Our starting design was an 85-residue minibinder set against an Mth938-like domain-containing protein from Pseudomonadota, possibly just one domain of that protein.

The target: MDLSESVTKHPNIIKSAAADYCEFYHQIYRQSIIIPWDDAVESVKINDVSSLNTRLIKRLAKFNPEVILLATGERIVFPDTEILTPLIKNNIGFEVLDNQAAARTFNILMSEDRKVVCLMLIAD

The starting binder: MTEEQFEILKKAQKVAREAKKKGLSPEEVRNRFREIREAAGDKISDSMKEALESIEEQAEQGLIPGEPPNPNGKPFFGEQIERKQ

Co-folded model of the target and the binder:
Amino acid sequence: MDLSESVTKHPNIIKSAAADYCEFYHQIYRQSIIIPWDDAVESVKINDVSSLNTRLIKRLAKFNPEVILLATGERIVFPDTEILTPLIKNNIGFEVLDNQAAARTFNILMSEDRKVVCLMLIAD
Amino acid sequence: MTEEQFEILKKAQKVAREAKKKGLSPEEVRNRFREIREAAGDKISDSMKEALESIEEQAEQGLIPGEPPNPNGKPFFGEQIERKQ
Repeated sequence: MDLSESVTKHPNIIKSAAADYCEFYHQIYRQSIIIPWDDAVESVKINDVSSLNTRLIKRLAKFNPEVILLATGERIVFPDTEILTPLIKNNIGFEVLDNQAAARTFNILMSEDRKVVCLMLIAD
Repeated sequence: MTEEQFEILKKAQKVAREAKKKGLSPEEVRNRFREIREAAGDKISDSMKEALESIEEQAEQGLIPGEPPNPNGKPFFGEQIERKQ
């Protein structure tokens, strides 16, 4: 009998994600969300890259993460560089990924005890 | 992200805006992005490489930063990315 397999998962570990949802082990979201490494998941109303702005990026930076993952849905869509200005002085990493890749990367960084925040854009 | 990485991305997005404004051909866009990559040299990290590829794709389609690529309603990863000659 292998008792070592009983592991408590952090509630923000992502079970699966796609362009139109993000599923955690306790809940599914069908709108865009902010997923911090150690705080509650928050819903946001922005669902496409062109609607991103500096204010939202500053909100992500306030978590003081090592890296921000921007999940842009089914494919990578890079945002206007101007909105990234708040990240320069803080030396915060920034990665753009599709939602499935972002979910996998987020979980890997969580397993490494890294401070990651993911903004996942989800189409309704 | 460093100031150097930020400046590289700004140059790339300037090409994208110019491509939309002047109607640059995909080949002209690719040439401009080749010059950017050559000037950056060994400083291009894997994440910067992917960022430049995304911006280049936007520029080739005549899009500005933040605009989604023009989908034709099908999956576009892999073999279905090639649309027209």

The binder leaned on a target loop and the helix that follows it. From its first helix, F6 lay against target T81 and I88, L9 met target F78 and T81, and Q13 hydrogen-bonded to target P79 and T81. Its third helix gathered around target F78, with A51 and I55 touching the residue and S54 and Q58 bonding to its backbone. In the binder's loops, M1 and G66 paired backbone to backbone with target I92 and F78, respectively.

All structures and binding effects here were computed, not measured, and may be mistaken. Each variant put substitutions into the incumbent, the best binder up to that point, and was compared with it.

## Variant 1: A51G

Our calculations indicated that A51G was neutral toward complex formation. The alanine's methyl group, in the third helix, had rested on target F78, which glycine only grazed. That small contact seemed dispensable, and the starting design remained the incumbent.

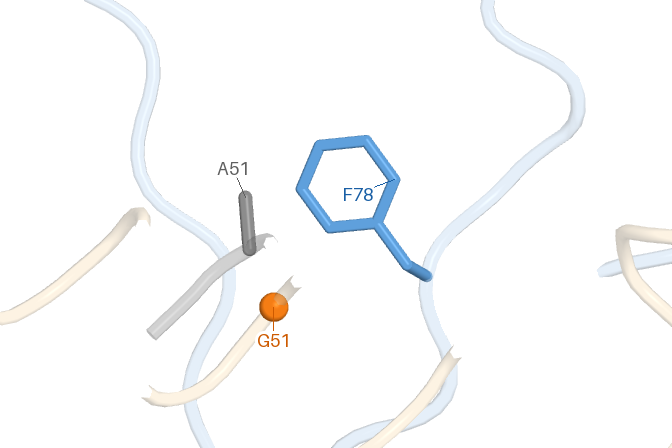
A51G beside target F78, with the old side chain in gray, the new in orange and target residues in blue. Throughout, dashed lines are the polar contacts of just the one model drawn; the text follows the consensus of the predictions, so the two can differ.

## Variant 2: F6Y

F6Y, applied to this binder, yielded a tighter predicted binder. Tyrosine kept the phenylalanine's contacts with target T81 and I88 and also reached target T85. A ring with a polar tip plausibly suited this helical surface, where threonines sit beside an isoleucine. This variant became the incumbent.

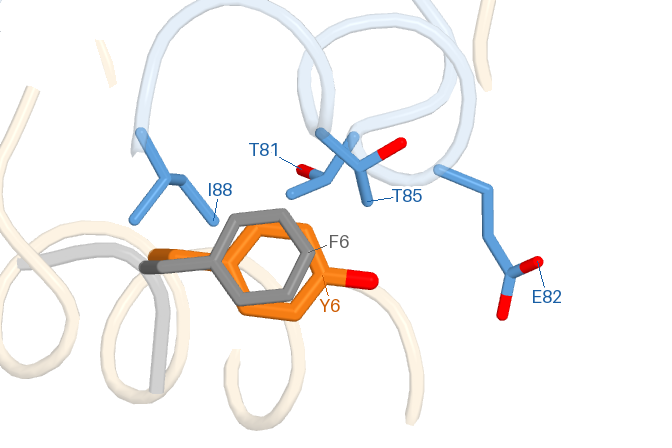
F6Y with target T81, E82, T85 and I88.

## Variant 3: Q13H

With Q13H swapped in, the binder ended up weaker in the prediction. Glutamine had lain against target D80 and T81, bonding to the backbone of P79 and T81 and to the threonine's side chain. The variant could not be placed reliably, perhaps because a rigid ring could not reproduce the flexible amide's bonding geometry.

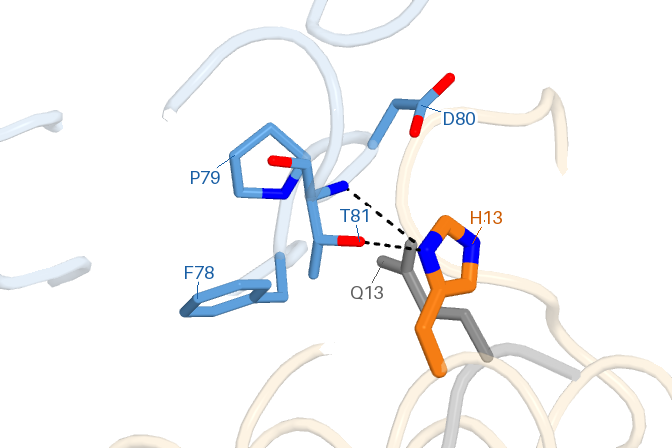
Q13H with target F78, P79, D80 and T81.

## Variant 4: Y6A

The calculations indicated that Y6A disfavored complex formation. Tyrosine had spanned target T81, T85 and I88, a stretch far too long for a methyl group. No dependable binding arrangement emerged, suggesting that the ring helped anchor the first helix.

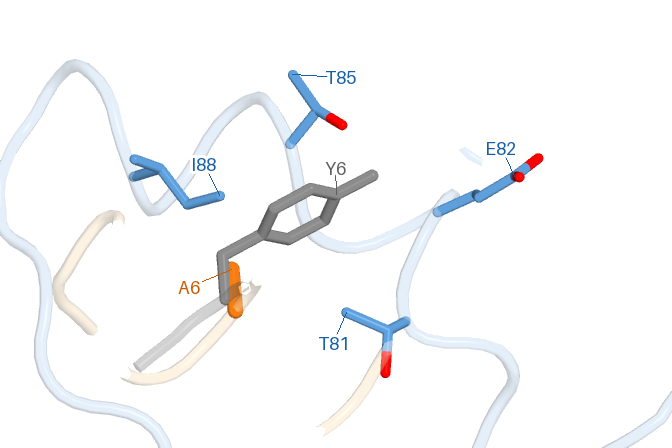
Y6A with target T81, E82, T85 and I88.

## Variant 5: R17Q

R17Q yielded a looser binder in the model. In the incumbent, this first-helix arginine formed a salt bridge with target D80; the shorter, neutral glutamine found no lasting partner. The binder shifted, gaining contacts with target L87 and F94 while L9 left target T81, and A51 and S54 left target F78. The charge pair may have helped hold it in register.

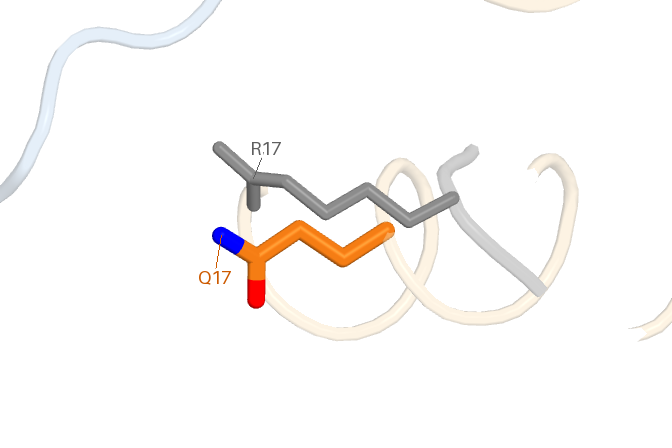
R17Q, with the old binder laid onto the new pose and no target residue near enough to draw.

## Variant 6: G66N

Swapping in G66N left a weaker predicted binder, with no trustworthy placement. The loop glycine had paired with the backbone of target F78. Glycine permits close approaches and unusual backbone angles, and either may have been needed here.

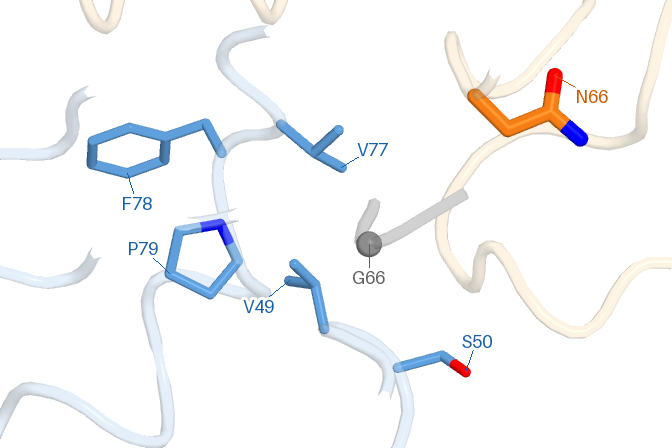
G66N, laid onto the earlier design's pose, near target S50, V77, F78 and P79.

## Variant 7: A51S+G66S+E67I

Our calculations indicated that A51S+G66S+E67I strongly disfavored complex formation. Beforehand, A51 and G66 had engaged target F78, while E67, in the loop, brushed target V77. Afterward the model could not settle on a complex. Losing the glycine again was suspicious, but no single substitution could be blamed.

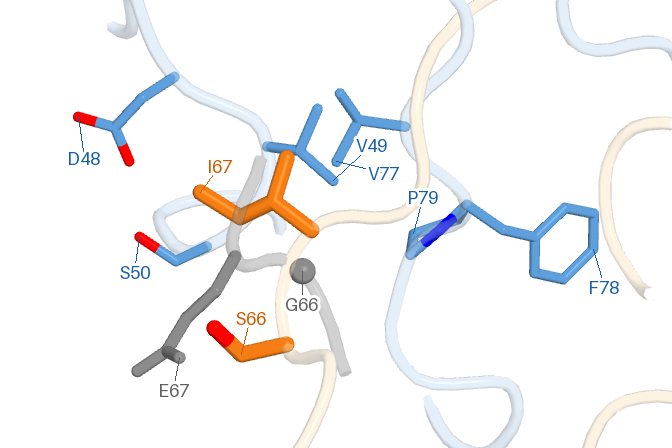
G66S+E67I, laid onto the earlier design's pose, near target V49, S50, V77 and F78.

## Variant 8: Q58W

Q58W yielded a much looser predicted binder, whose position on the target was uncertain. Glutamine had reached from the third helix to bond with the backbone of target F78. Tryptophan's bulky, rigid ring probably could not fit that space and make the same bond.

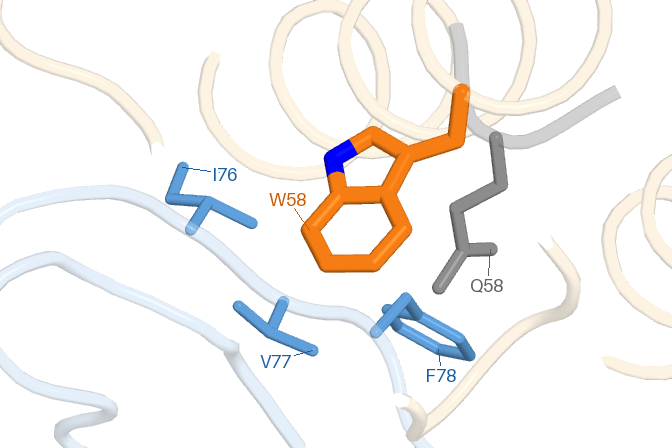
Q58W with target I76, V77 and F78.

## Variant 9: Q13R+A51G+Q58L

With Q13R+A51G+Q58L swapped in, the binder was computed to be far weaker, and no reliable complex formed. Both glutamines had bonded to the target backbone between F78 and T81; leucine's side chain cannot hydrogen-bond, and arginine is longer and charged. Since A51G alone had been neutral, the glutamine substitutions were the likelier cause, though their shares were unknown.

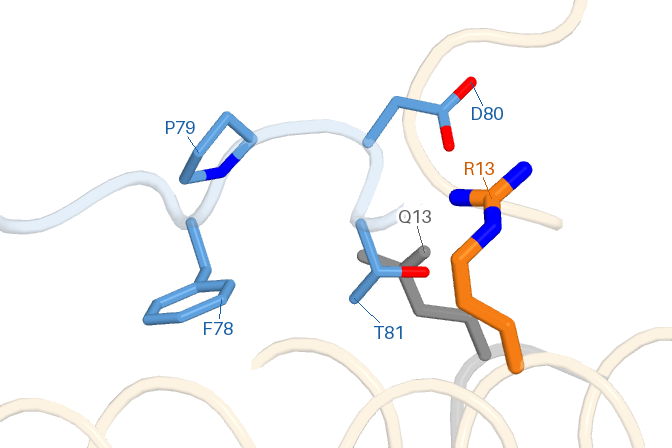
Q13R with target F78, P79, D80 and T81.

## Variant 10: L9V

The calculations indicated that L9V disfavored complex formation. Valine still met target F78 and T81, but its neighbors rearranged: Y6 traded target T81 for L84, and M1 moved its backbone pairing from target I92 to F94. A shorter side chain, branched close to the backbone, may have seated the helix differently.

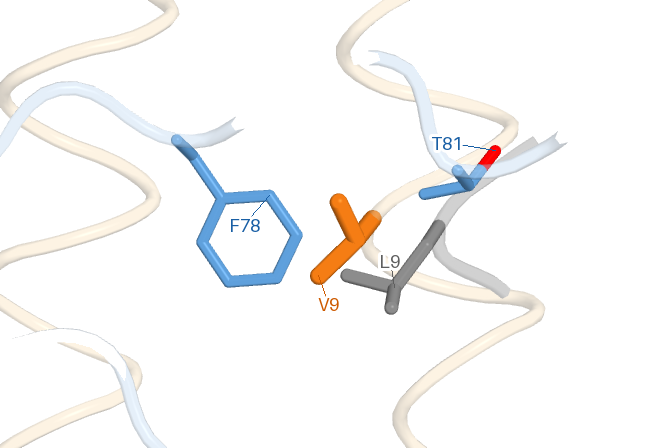
L9V with target F78 and T81.

## Variant 11: P68A

P68A yielded a binder predicted to be equivalent to the incumbent. Proline and alanine alike only skimmed target V77, so this loop position apparently contributed little at that stage. The proline stayed.

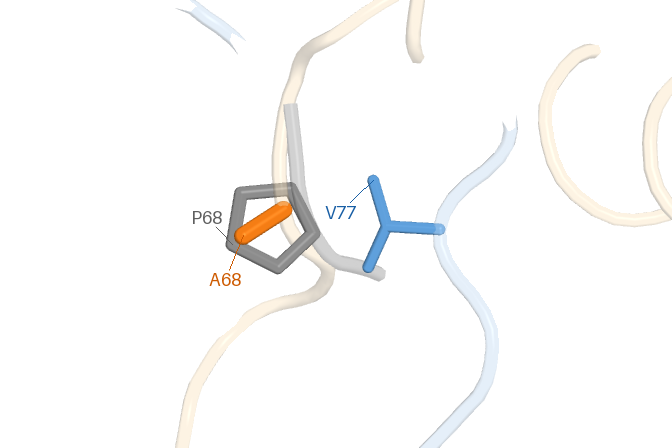
P68A beside target V77.

## Variant 12: K10L

Swapping in K10L gave a much stronger predicted binder. Lysine had hardly reached target T81, whereas leucine nestled against it, probably offering the threonine's methyl group a better nonpolar partner. Q13 exchanged its bond to target P79 for one to D80, M1 gained a backbone bond to target N91, and R17 lost its salt bridge to target D80. The new incumbent carried F6Y+K10L.

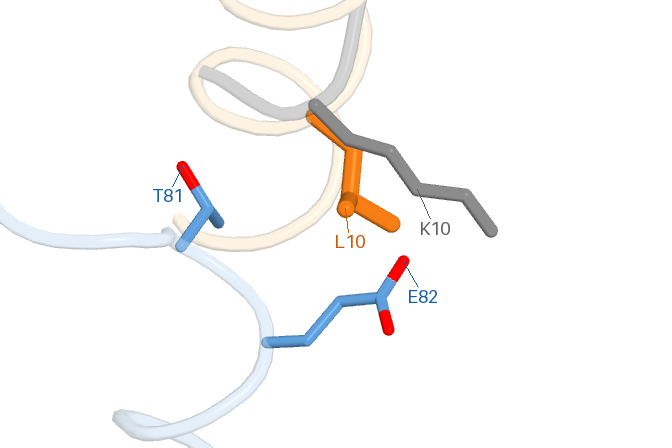
K10L with target T81 and E82.

## Variant 13: L9F

Our calculations indicated that L9F disfavored complex formation. Phenylalanine kept the contacts with target F78 and T81 and added a backbone hydrogen bond to T81. L10, Q13 and S47 gained contacts with target E82, D80 and E95, respectively, while M1 lost its bond to target N91. These contacts did not readily explain the decline, and the incumbent stood.

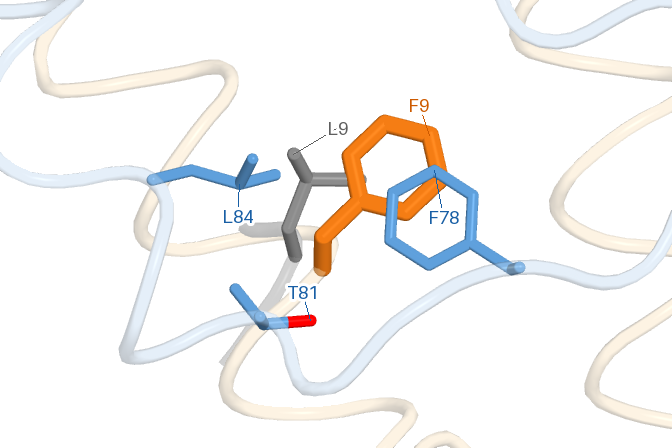
L9F with target F78, T81 and L84.

## Variant 14: E3M+L9F+A51G

E3M+L9F+A51G yielded a much tighter predicted binder. In the first helix, methionine lay against target I88, a nonpolar residue that glutamate had scarcely touched. F9 again added its backbone bond to target T81, and G51 largely let go of target F78. Elsewhere, E50 met target I76, and G66 lost its backbone pairing with target F78.

Alone, L9F had hurt and A51G had been neutral in an earlier background; E3M was never tested alone. The methionine may have helped, or glycine may have made room for the new ring near target F78, but the credit belonged to the combination. All three substitutions were carried forward.

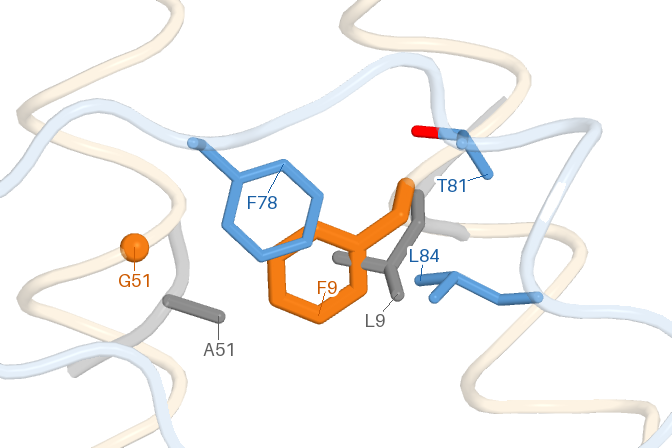
L9F+A51G with target F78, T81 and L84.

## Variant 15: S54H+I55W+P68R

With S54H+I55W+P68R swapped in, the binder ended up far weaker in the model, without a credible placement. In the incumbent, S54 bonded to the backbone of target I76 and F78, I55 touched target F78, and P68 rested on target S50. Every replacement was larger, so crowding was plausible, though we could not say where.

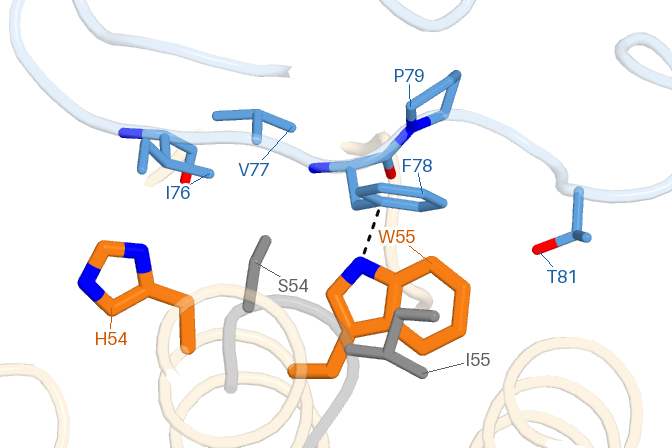
S54H+I55W with target I76, V77, F78 and P79.

## Variant 16: R17M

The calculations indicated that R17M strongly disfavored complex formation. By now the arginine formed a salt bridge with target E82, and methionine held no steady contact. As with glutamine earlier, a neutral side chain seemed a poor replacement for a positive charge facing this acidic patch.

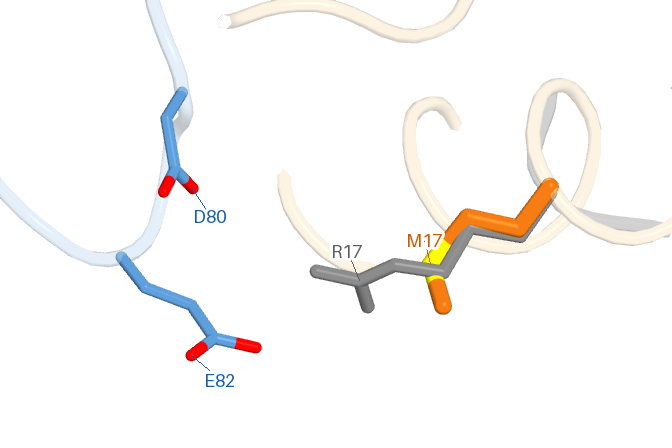
R17M with target D80 and E82.

## Variant 17: S54F

S54F yielded a far looser predicted binder that could not be positioned with confidence. Serine had tucked against target I76, bonding to the backbone there and at target F78. Phenylalanine removed the hydroxyl and added bulk, and either could have spoiled so close a fit.

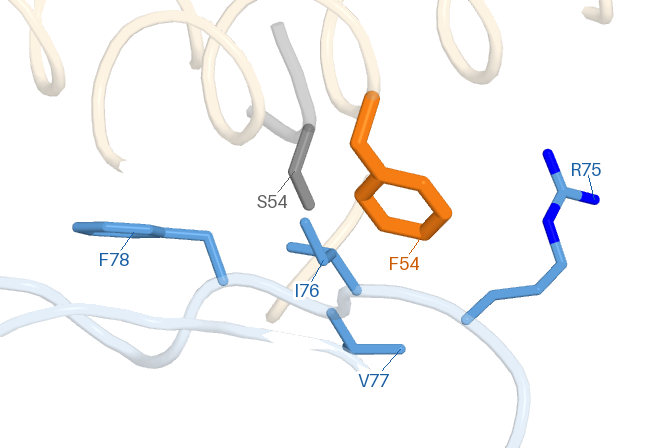
S54F with target R75, I76, V77 and F78.

## Variant 18: Y6L

Swapping in Y6L left a much weaker predicted binder. Leucine retained target T85 and I88 but lost the tyrosine's contacts with target T81 and E82. Although M1 gained target I88, F9 lost its bond to target T81 and Q13 drew back from target D80. Together with the alanine result, this suggested that the position needed an aromatic ring's reach.

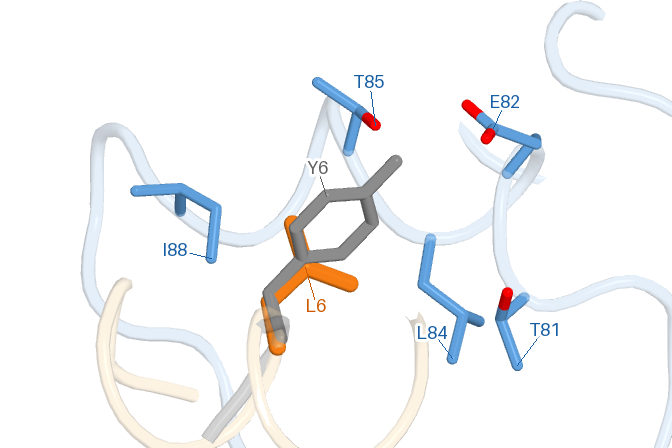
Y6L with target T81, E82, T85 and I88.

## Variant 19: F9I

Our calculations indicated that F9I strongly disfavored complex formation. Isoleucine still touched target F78 and T81, but the backbone bond to T81 disappeared. M1 abandoned target L84, N91 and I92 for F78 and F94, much as it had moved with valine at position 9. Branching near the backbone may have unsettled the helix in both cases.

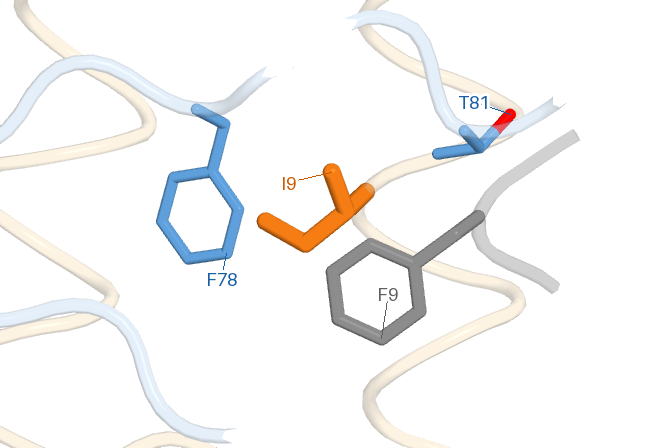
F9I with target F78 and T81.

## What the target favored

The best design was variant 14, carrying E3M+F6Y+L9F+K10L+A51G. It was predicted to bind far better than the starting design, with a confidently modelled interface.

Its sequence: MTMEQYEIFLKAQKVAREAKKKGLSPEEVRNRFREIREAAGDKISDSMKEGLESIEEQAEQGLIPGEPPNPNGKPFFGEQIERKQ

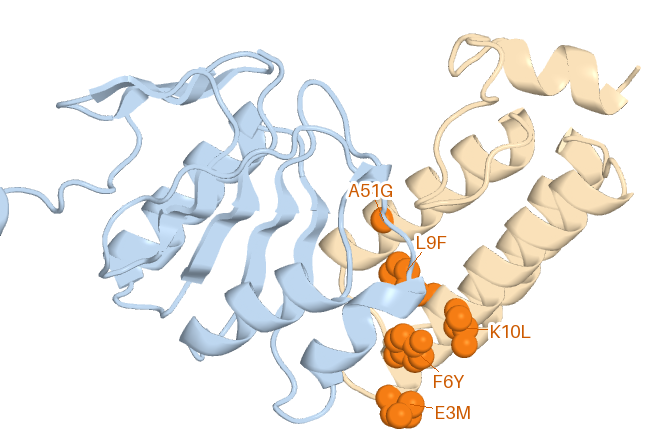
The final complex, with the target in pale blue, the binder in pale orange and side chains that differ from the start as orange spheres.

The predictions favored a largely nonpolar first-helix face covering the target from F78 to I88. Binder position 6 did best with tyrosine, spanning target T81 to I88, and position 10 with leucine against target T81. Phenylalanine at 9 was favored only in company with methionine at 3 and glycine at 51, so those three were best kept together.

Around that face, the predictions favored well-fitted polar groups: glutamine at 13 for target D80 and T81, positively charged arginine at 17 for the acidic D80 and E82 patch, and a small serine at 54 and glutamine at 58 for the target backbone around I76 and F78. Glycine remained the safest choice at 66, although its backbone bond was absent from the final model.

They argued against shrinking the ring at 6, putting valine or isoleucine at 9, removing the charge at 17, and placing rings at 13, 54 or 58. In these models, the target rewarded nonpolar cover along its helix, provided the binder kept its hydrogen-bonding side chains at the neighboring loop.